Scientist: The starting design is a nanobody against TraI, a conjugative transfer relaxase from Gammaproteobacteria.

Target sequence: MQRQQMVNFVKDLPILLTDGDYPDVDHSADGIRVTIQTLRQVANAHGIPAGQLLRGISASDECQFDEGETVLFTAHAKR

Starting nanobody: QVQLVETGGGLVQAGGSLRLSCAASGNISSMAALGWYRQAPGKQRELVAAIFSSGSLLYADSVQGRFTISRDNAKNAVYLQMNSLTPEDTAVYFCNAVRQLRPGTLDYKFYWGQGTQVTVSS

The two are predicted to dock like this:
């Protein structure tokens, strides 16, 4: 997957995570928190190497790694 | 406030093709995402294909190269062209639309059709 496609995929992940039936997705005032295990499942479902997805998340301003092997997608707009 | 109605499902033999259509009662041009999900008996609903407001397309790995999602804003419709069908594609297919409730937030409203059955016989 090319770099811009990965950037777009990371931006679109909150939509997929909200709409899916994923038990490890938590919604709060801070945003959407998801386990790395669930992100690996999502990556696999779309033919994306999990390492490539995690690197894309690491490079994004719209999310951050958190305690307990989770990623937080923030509720605040980024531009 | 948005209603979605799927058509085009049915019985088809393996190797065949079907085209699903989704007619929307509301404006789809401003949606954050438009998509097709499917659910087979005893399985979780899964994303098959999506068009995001960025113009990006996303497919399930299992359908990549065989299925094509498209939209027609003038007809307010979304389509799924399904080629090279196999029995594993047998499921109820749901049209989906996603509205962002406020710009710059993660608050989404999801709209779902009632679904259309696709059955692929061997």
């Amino acid at each position: 997957m090319q770099r811009q496609q990965m950037v777009n995929f990371v931006k679109d992940l909150p939509i997929l995570l909200t709409d899916g039936d994923y038990p490890d997705v938590d919604h709060s005032a801070d945003g959407i928190r998801v386990t790395i295990q669930t992100l690996r499942q999502v990556a696999n479902a779309h033919g994306i190497p999990a390492g490539q997805l995690l690197r894309g998340i690491s490079a994004s301003d719209e999310c951050q790694f958190d305690e307990g092997e989770t990623v937080l997608f923030t509720a605040h707009a980024k531009r | 406030q948005v209603q979605l109605v799927e058509t085009g499902g049915g019985l088809v033999q393996a190797g065949g093709s079907l085209r699903l259509s989704c007619a929307a009662s509301g404006n789809i041009s401003s949606m954050a995402a438009l998509g097709w999900y499917r659910q087979a008996p005893g399985k979780q609903r899964e994303l098959v294909a999506a068009i995001f407001s960025s113009g990006s397309l996303l497919y399930a790995d299992s359908v990549q190269g065989r299925f094509t999602i498209s939209r027609d804003n003038a007809k307010n419709a979304v389509y799924l062209q399904m080629n090279s069908l196999t029995p594993e594609d047998t499921a109820v297919y749901f049209c989906n639309a996603v509205r962002q409730l406020r710009p710059g937030t993660l608050d989404y409203k999801f709209y779902w059709g009632q679904g259309t059955q696709v059955t692929v016989s061997s």

Numbering each chain sequentially, without an antibody scheme, how does it sit?

Colleague: Every structure and outcome here is a computed prediction, not a measurement. The binder's CDR2 residues Phe52 and Leu58 cover target Phe9, Asp12, Ile15, Leu16 and His46. In CDR3, Leu106 and Tyr108 meet around target Pro14, while framework Tyr37 and Arg45 hold target Asp19.

Scientist: Classify p.Ser56Gly with p.Tyr108Arg: enhancing, neutral or detrimental?

Colleague: Strongly detrimental to predicted affinity. Ser56 in CDR2 hydrogen-bonds to target Asn8, and Tyr108 lies against target Pro14 and Ile15. The mutations remove a hydroxyl and put charge beside nonpolar groups, but no reliable pose emerges to show which matters.

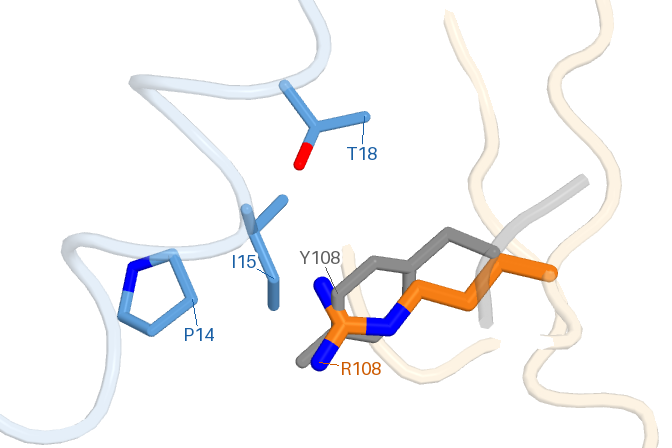
The p.Tyr108Arg variant overlaid on the earlier pose, with the old side chain gray, the new orange, and target Pro14, Ile15 and Thr18 blue. The close-ups each come from a single predicted structure, whose polar contacts are dashed; a bond that most other predictions lack is treated as absent in the text.

Scientist: Does p.Phe52Tyr with p.Leu58Ile enhance binding?

Colleague: No, predicted binding falls. Both original residues touch target Leu16 in a largely hydrophobic patch. An added hydroxyl or shifted branch might fit poorly there, though the variant's placement is uncertain.

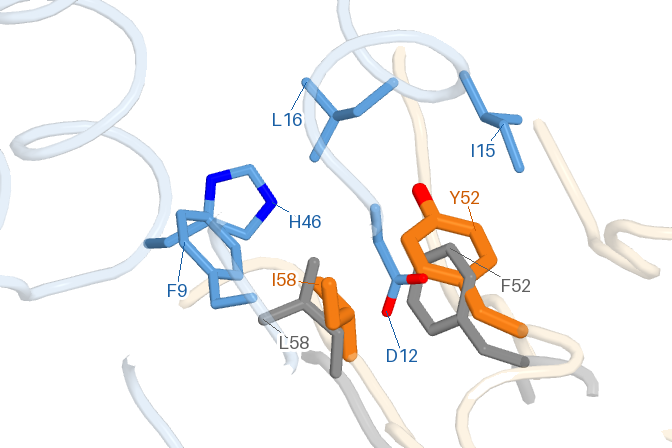
The p.Phe52Tyr and p.Leu58Ile mutations beside target Phe9, Asp12, Ile15, Leu16 and His46.

Scientist: Would p.Phe110Arg improve, impair or maintain binding?

Colleague: It is predicted to improve it. Phe110 in CDR3 only rests against target Thr18 and Asp19. Arginine keeps that packing and hydrogen-bonds to the Thr18 side chain and the backbone of target Ile15 and Thr18. That apparently outweighs losses elsewhere, including binder Tyr37's bond to Asp19. This becomes the incumbent, the design subsequent mutations build on.

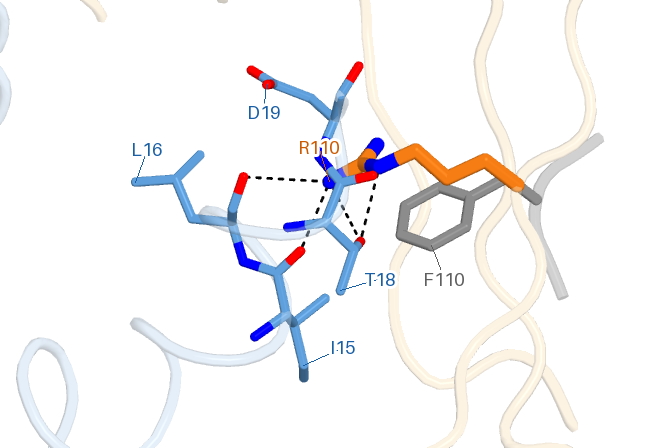
The p.Phe110Arg mutation beside target Ile15, Leu16, Thr18 and Asp19.

Scientist: How would you categorise p.Phe52Ile with p.Tyr108Lys?

Colleague: Sharply affinity-reducing in the prediction. Both aromatic rings flanking target Ile15 disappear, and the model cannot place the binder with confidence. Lost hydrophobic cover is plausible, but neither mutation is isolated.

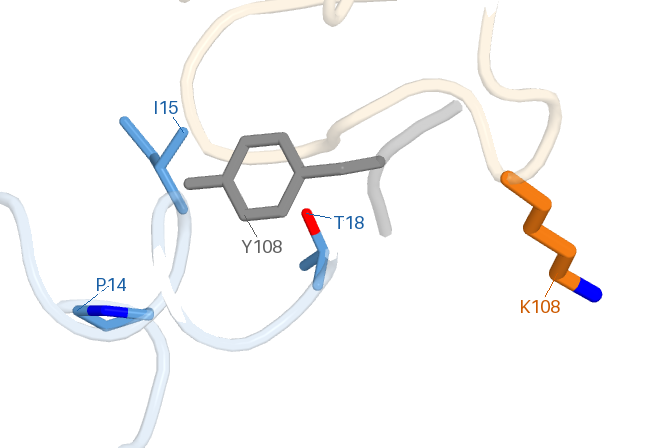
The p.Tyr108Lys variant overlaid on the earlier pose, beside target Pro14, Ile15 and Thr18.

Scientist: Characterise the effect of p.Ser56Arg with p.Leu106Arg.

Colleague: Unfavourable: modelled binding suffers. Arg56 trades the hydrogen bond to target Asn8 for a salt bridge with Asp12. Arg106 reaches target Glu62 and retains some of leucine's packing. However, binder Leu47, Tyr59 and Asp61 lose contacts with target Ala45 and His46, which may outweigh the new charge pairs.

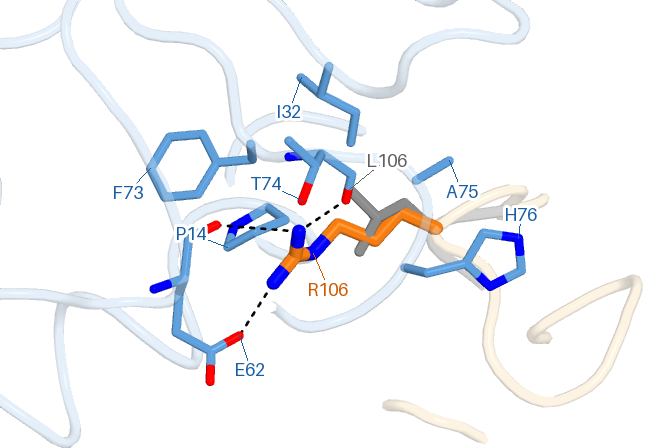
The p.Leu106Arg mutation among target Pro14, Ile32, Glu62, Phe73, Thr74 and Ala75.

Scientist: Is p.Ala32Trp enhancing, neutral or detrimental?

Colleague: Severely detrimental, as modelled. Ala32 in CDR1 only grazes target Ile15. Tryptophan may be too bulky for this edge, though there is no dependable pose to confirm crowding.

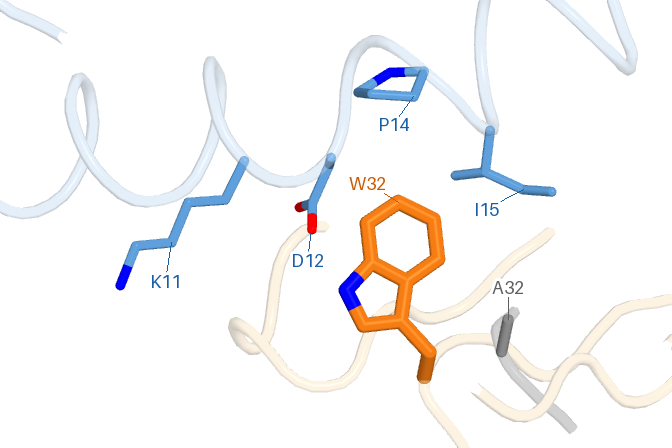
The p.Ala32Trp mutation near target Lys11, Asp12, Pro14 and Ile15.

Scientist: Does p.Tyr59Glu with p.Gly104Asn strengthen binding?

Colleague: No, it is expected to weaken it. Position 59 in CDR2 keeps its backbone hydrogen bond to target His46, and 104 in CDR3 still just brushes target Ala75. These unchanged contacts leave the decline unexplained.

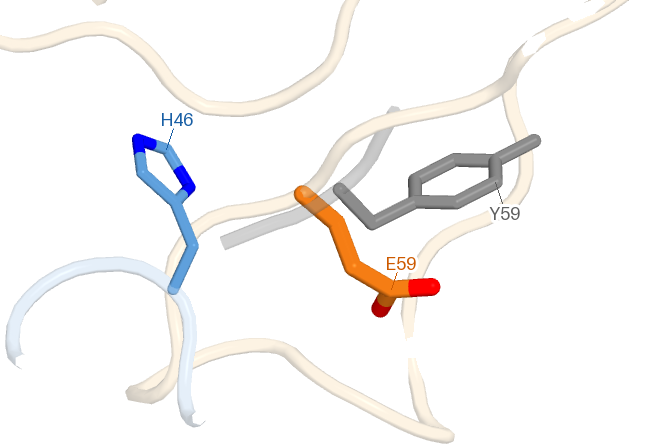
The p.Tyr59Glu mutation beside target His46.

Scientist: What is your estimate for p.Ala32Asp?

Colleague: Predicted binding improves, making this the incumbent. Like alanine, aspartate scarcely reaches target Ile15, so the benefit seems indirect. Binder Ala33 regains Ile15, Tyr37 bonds to target Asp19 again, and Leu106's backbone bonds to target His27, although Tyr108 and Arg110 stop packing against target Thr18.

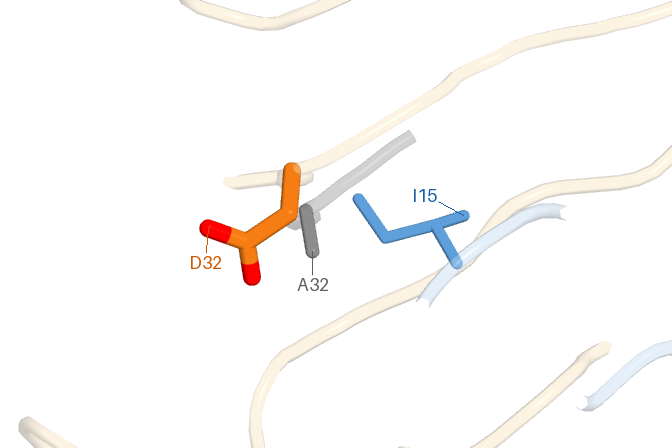
The p.Ala32Asp mutation near target Ile15.

Scientist: Which category fits p.Ser56Leu with p.Tyr59Trp?

Colleague: Strongly affinity-reducing, by prediction. The pose shifts. Leu56 lies against target Phe9, Leu16 and His46 instead of bonding to Asn8, while Trp59 loses the backbone bond to His46. Framework contacts with target Asp19 and Asp21 also go, so the new packing may come at the expense of existing anchors.

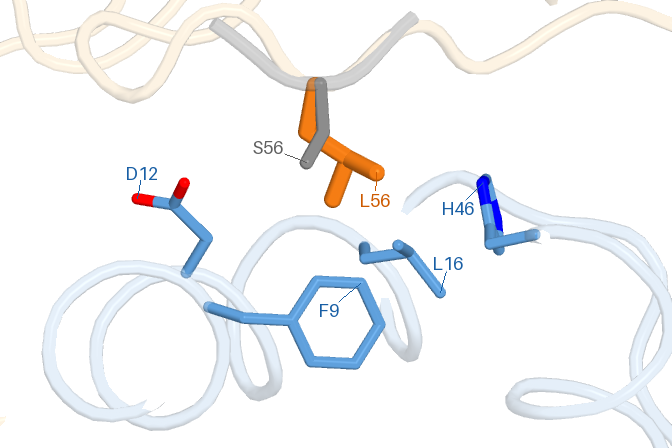
The p.Ser56Leu mutation beside target Phe9, Asp12, Leu16 and His46, with the old binder overlaid on the new pose.

Scientist: How does p.Ser54Arg with p.Arg110Gln affect binding?

Colleague: Very unfavourably, in the model. Ser54 in CDR2 hardly contacts the target, whereas Arg54 forms a salt bridge with its Asp12. Gln110 bonds to target Asp19 and the Thr18 backbone but loses the bonds to the Ile15 backbone and Thr18 side chain. That loss may dominate, though the mutations come together.

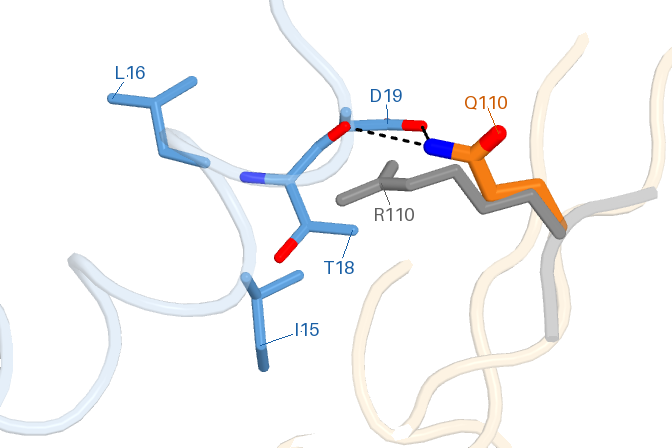
The p.Arg110Gln mutation beside target Ile15, Leu16, Thr18 and Asp19.

Scientist: Classify p.Tyr108Trp.

Colleague: Highly detrimental to computed affinity. Tryptophan keeps tyrosine's contacts with target Pro14 and Ile15 and adds Thr18 and Ile32, but binder Leu106 comes off Pro14. Perhaps the larger ring displaces its neighbour; touching more of the target need not mean fitting better.

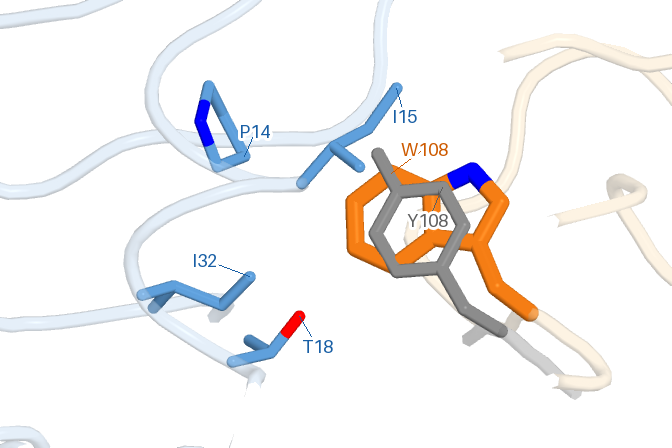
The p.Tyr108Trp mutation among target Pro14, Ile15, Thr18 and Ile32.

Scientist: Does p.Asp107Phe enhance binding?

Colleague: No, predicted binding is about the same. In CDR3, phenylalanine settles against target His27, which aspartate only skims. That contact seems to add little, and the incumbent keeps Asp107.

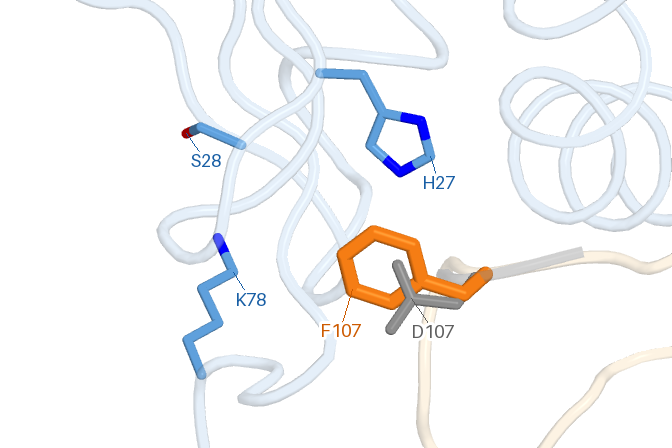
The p.Asp107Phe mutation near target His27, Ser28 and Lys78.

Scientist: Would p.Arg110Lys improve, impair or maintain it?

Colleague: It is predicted to impair it greatly. Lysine stays against target Thr18 and Asp19 but makes none of arginine's hydrogen bonds. Since both are positive, the advantage probably lies in arginine's broad guanidinium group, which can donate to several oxygens at once.

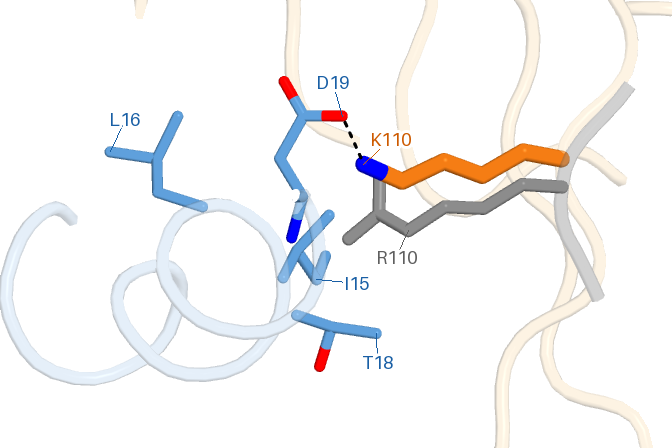
The p.Arg110Lys mutation beside target Ile15, Leu16, Thr18 and Asp19.

Scientist: Categorise p.Ala33Met with p.Ser54Thr.

Colleague: Affinity-enhancing, as computed, and both mutations enter the incumbent. In CDR1, Met33 extends alanine's contact with target Ile15 to Leu16, suiting that nonpolar surface. Thr54 hydrogen-bonds to target Asp12, which serine only approaches. Either or both could account for the gain.

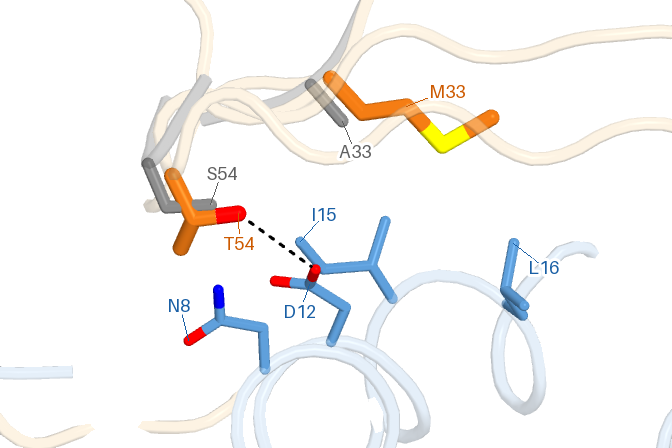
The p.Ala33Met and p.Ser54Thr mutations beside target Asn8, Asp12, Ile15 and Leu16.

Scientist: Characterise p.Met33Arg with p.Gly104Thr.

Colleague: Very unfavourable for predicted binding. Arg33 gives up target Leu16 and pairs with Asp19, while binder Tyr37 and Arg45 lose contacts there, suggesting competition for that aspartate. Thr104 also loses the backbone bond that glycine makes to target His76 in the incumbent.

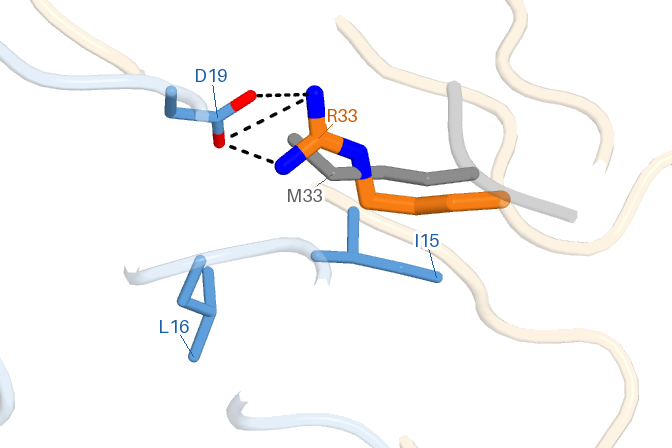
The p.Met33Arg mutation beside target Ile15, Leu16 and Asp19.

Scientist: How do you classify p.Ser56Tyr with p.Gln100Asp?

Colleague: Strongly detrimental in the prediction. Ser56 now only skirts target Asn8 and Asp12, and CDR3's Gln100 is just within reach of target Arg79. The variant has no trustworthy pose, and such faint contacts don't explain the drop.

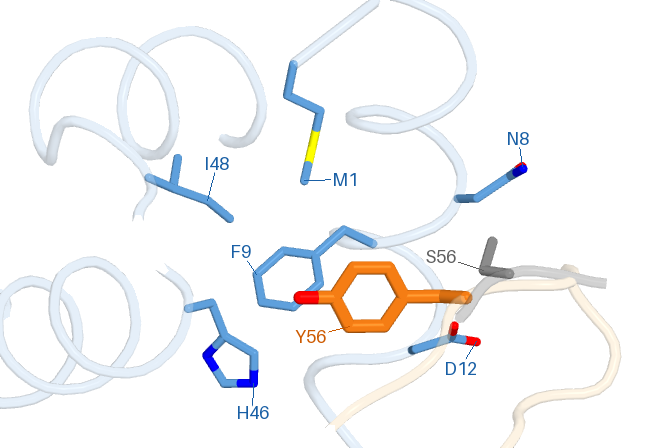
The p.Ser56Tyr mutation near target Asn8, Phe9, Asp12, His46 and Ile48.

Scientist: Does p.Leu58Val with p.Tyr108Ile enhance binding?

Colleague: No, expected binding falls steeply, and the pose becomes uncertain. Leu58 sits against target Phe9 and His46, and Tyr108 against target Pro14 and Ile15. Smaller, beta-branched replacements may fail to span those surfaces despite being hydrophobic.

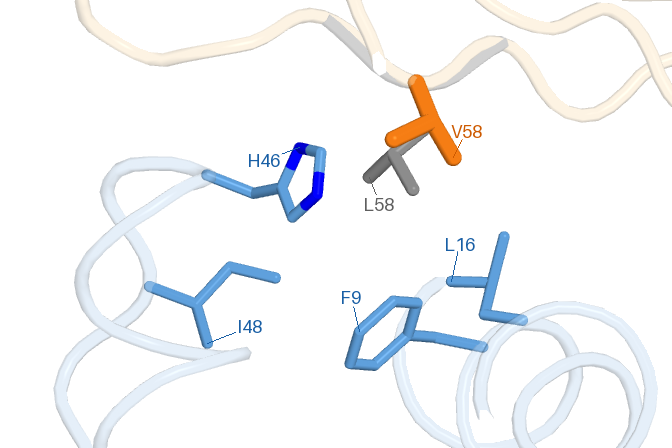
The p.Leu58Val variant overlaid on the earlier pose, beside target Phe9, Leu16, His46 and Ile48.

Scientist: Which design is best overall?

Colleague: The one carrying p.Ala32Asp, p.Ala33Met, p.Ser54Thr and p.Phe110Arg. Its predicted binding is far better than the starting design's, with a confidently modelled interface.

Final nanobody: QVQLVETGGGLVQAGGSLRLSCAASGNISSMDMLGWYRQAPGKQRELVAAIFSTGSLLYADSVQGRFTISRDNAKNAVYLQMNSLTPEDTAVYFCNAVRQLRPGTLDYKRYWGQGTQVTVSS

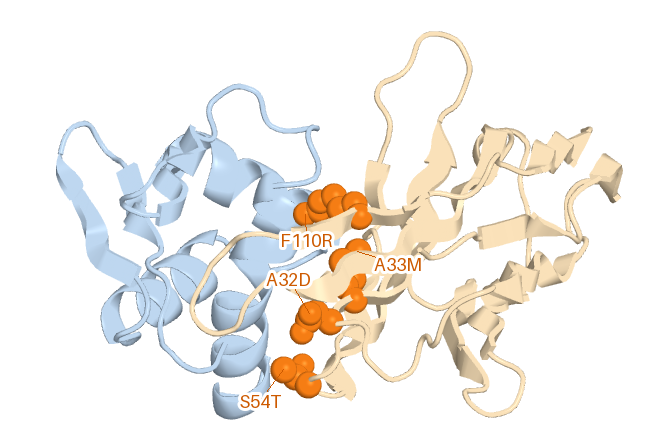
The whole final complex, with the target pale blue, the binder pale orange, and side chains that differ from the start as orange spheres.

Scientist: So what does this target want from a binder?

Colleague: The predictions favour closely fitted hydrophobic cover over target Phe9, Pro14, Ile15 and Leu16, supplied by binder Met33, Phe52, Leu58, Val98, Leu106 and Tyr108. Around it they favour specific polar contacts: Arg110 to the target's Ile15 backbone and Thr18, Thr54 to target Asp12, and Tyr37 and Arg45 to target Asp19 and Asp21. The backbones of binder Tyr59, Asp61 and Gly104 secure target His46, Ala45 and His76 respectively, and aspartate at binder position 32 seems to help indirectly.

They argue against tryptophan at binder positions 32 or 108, and lysine at 110. Designs changing 52, 56 or 58 also fare worse, though always with a second mutation. Finally, avoid gaining salt bridges or extra packing at the cost of established contacts.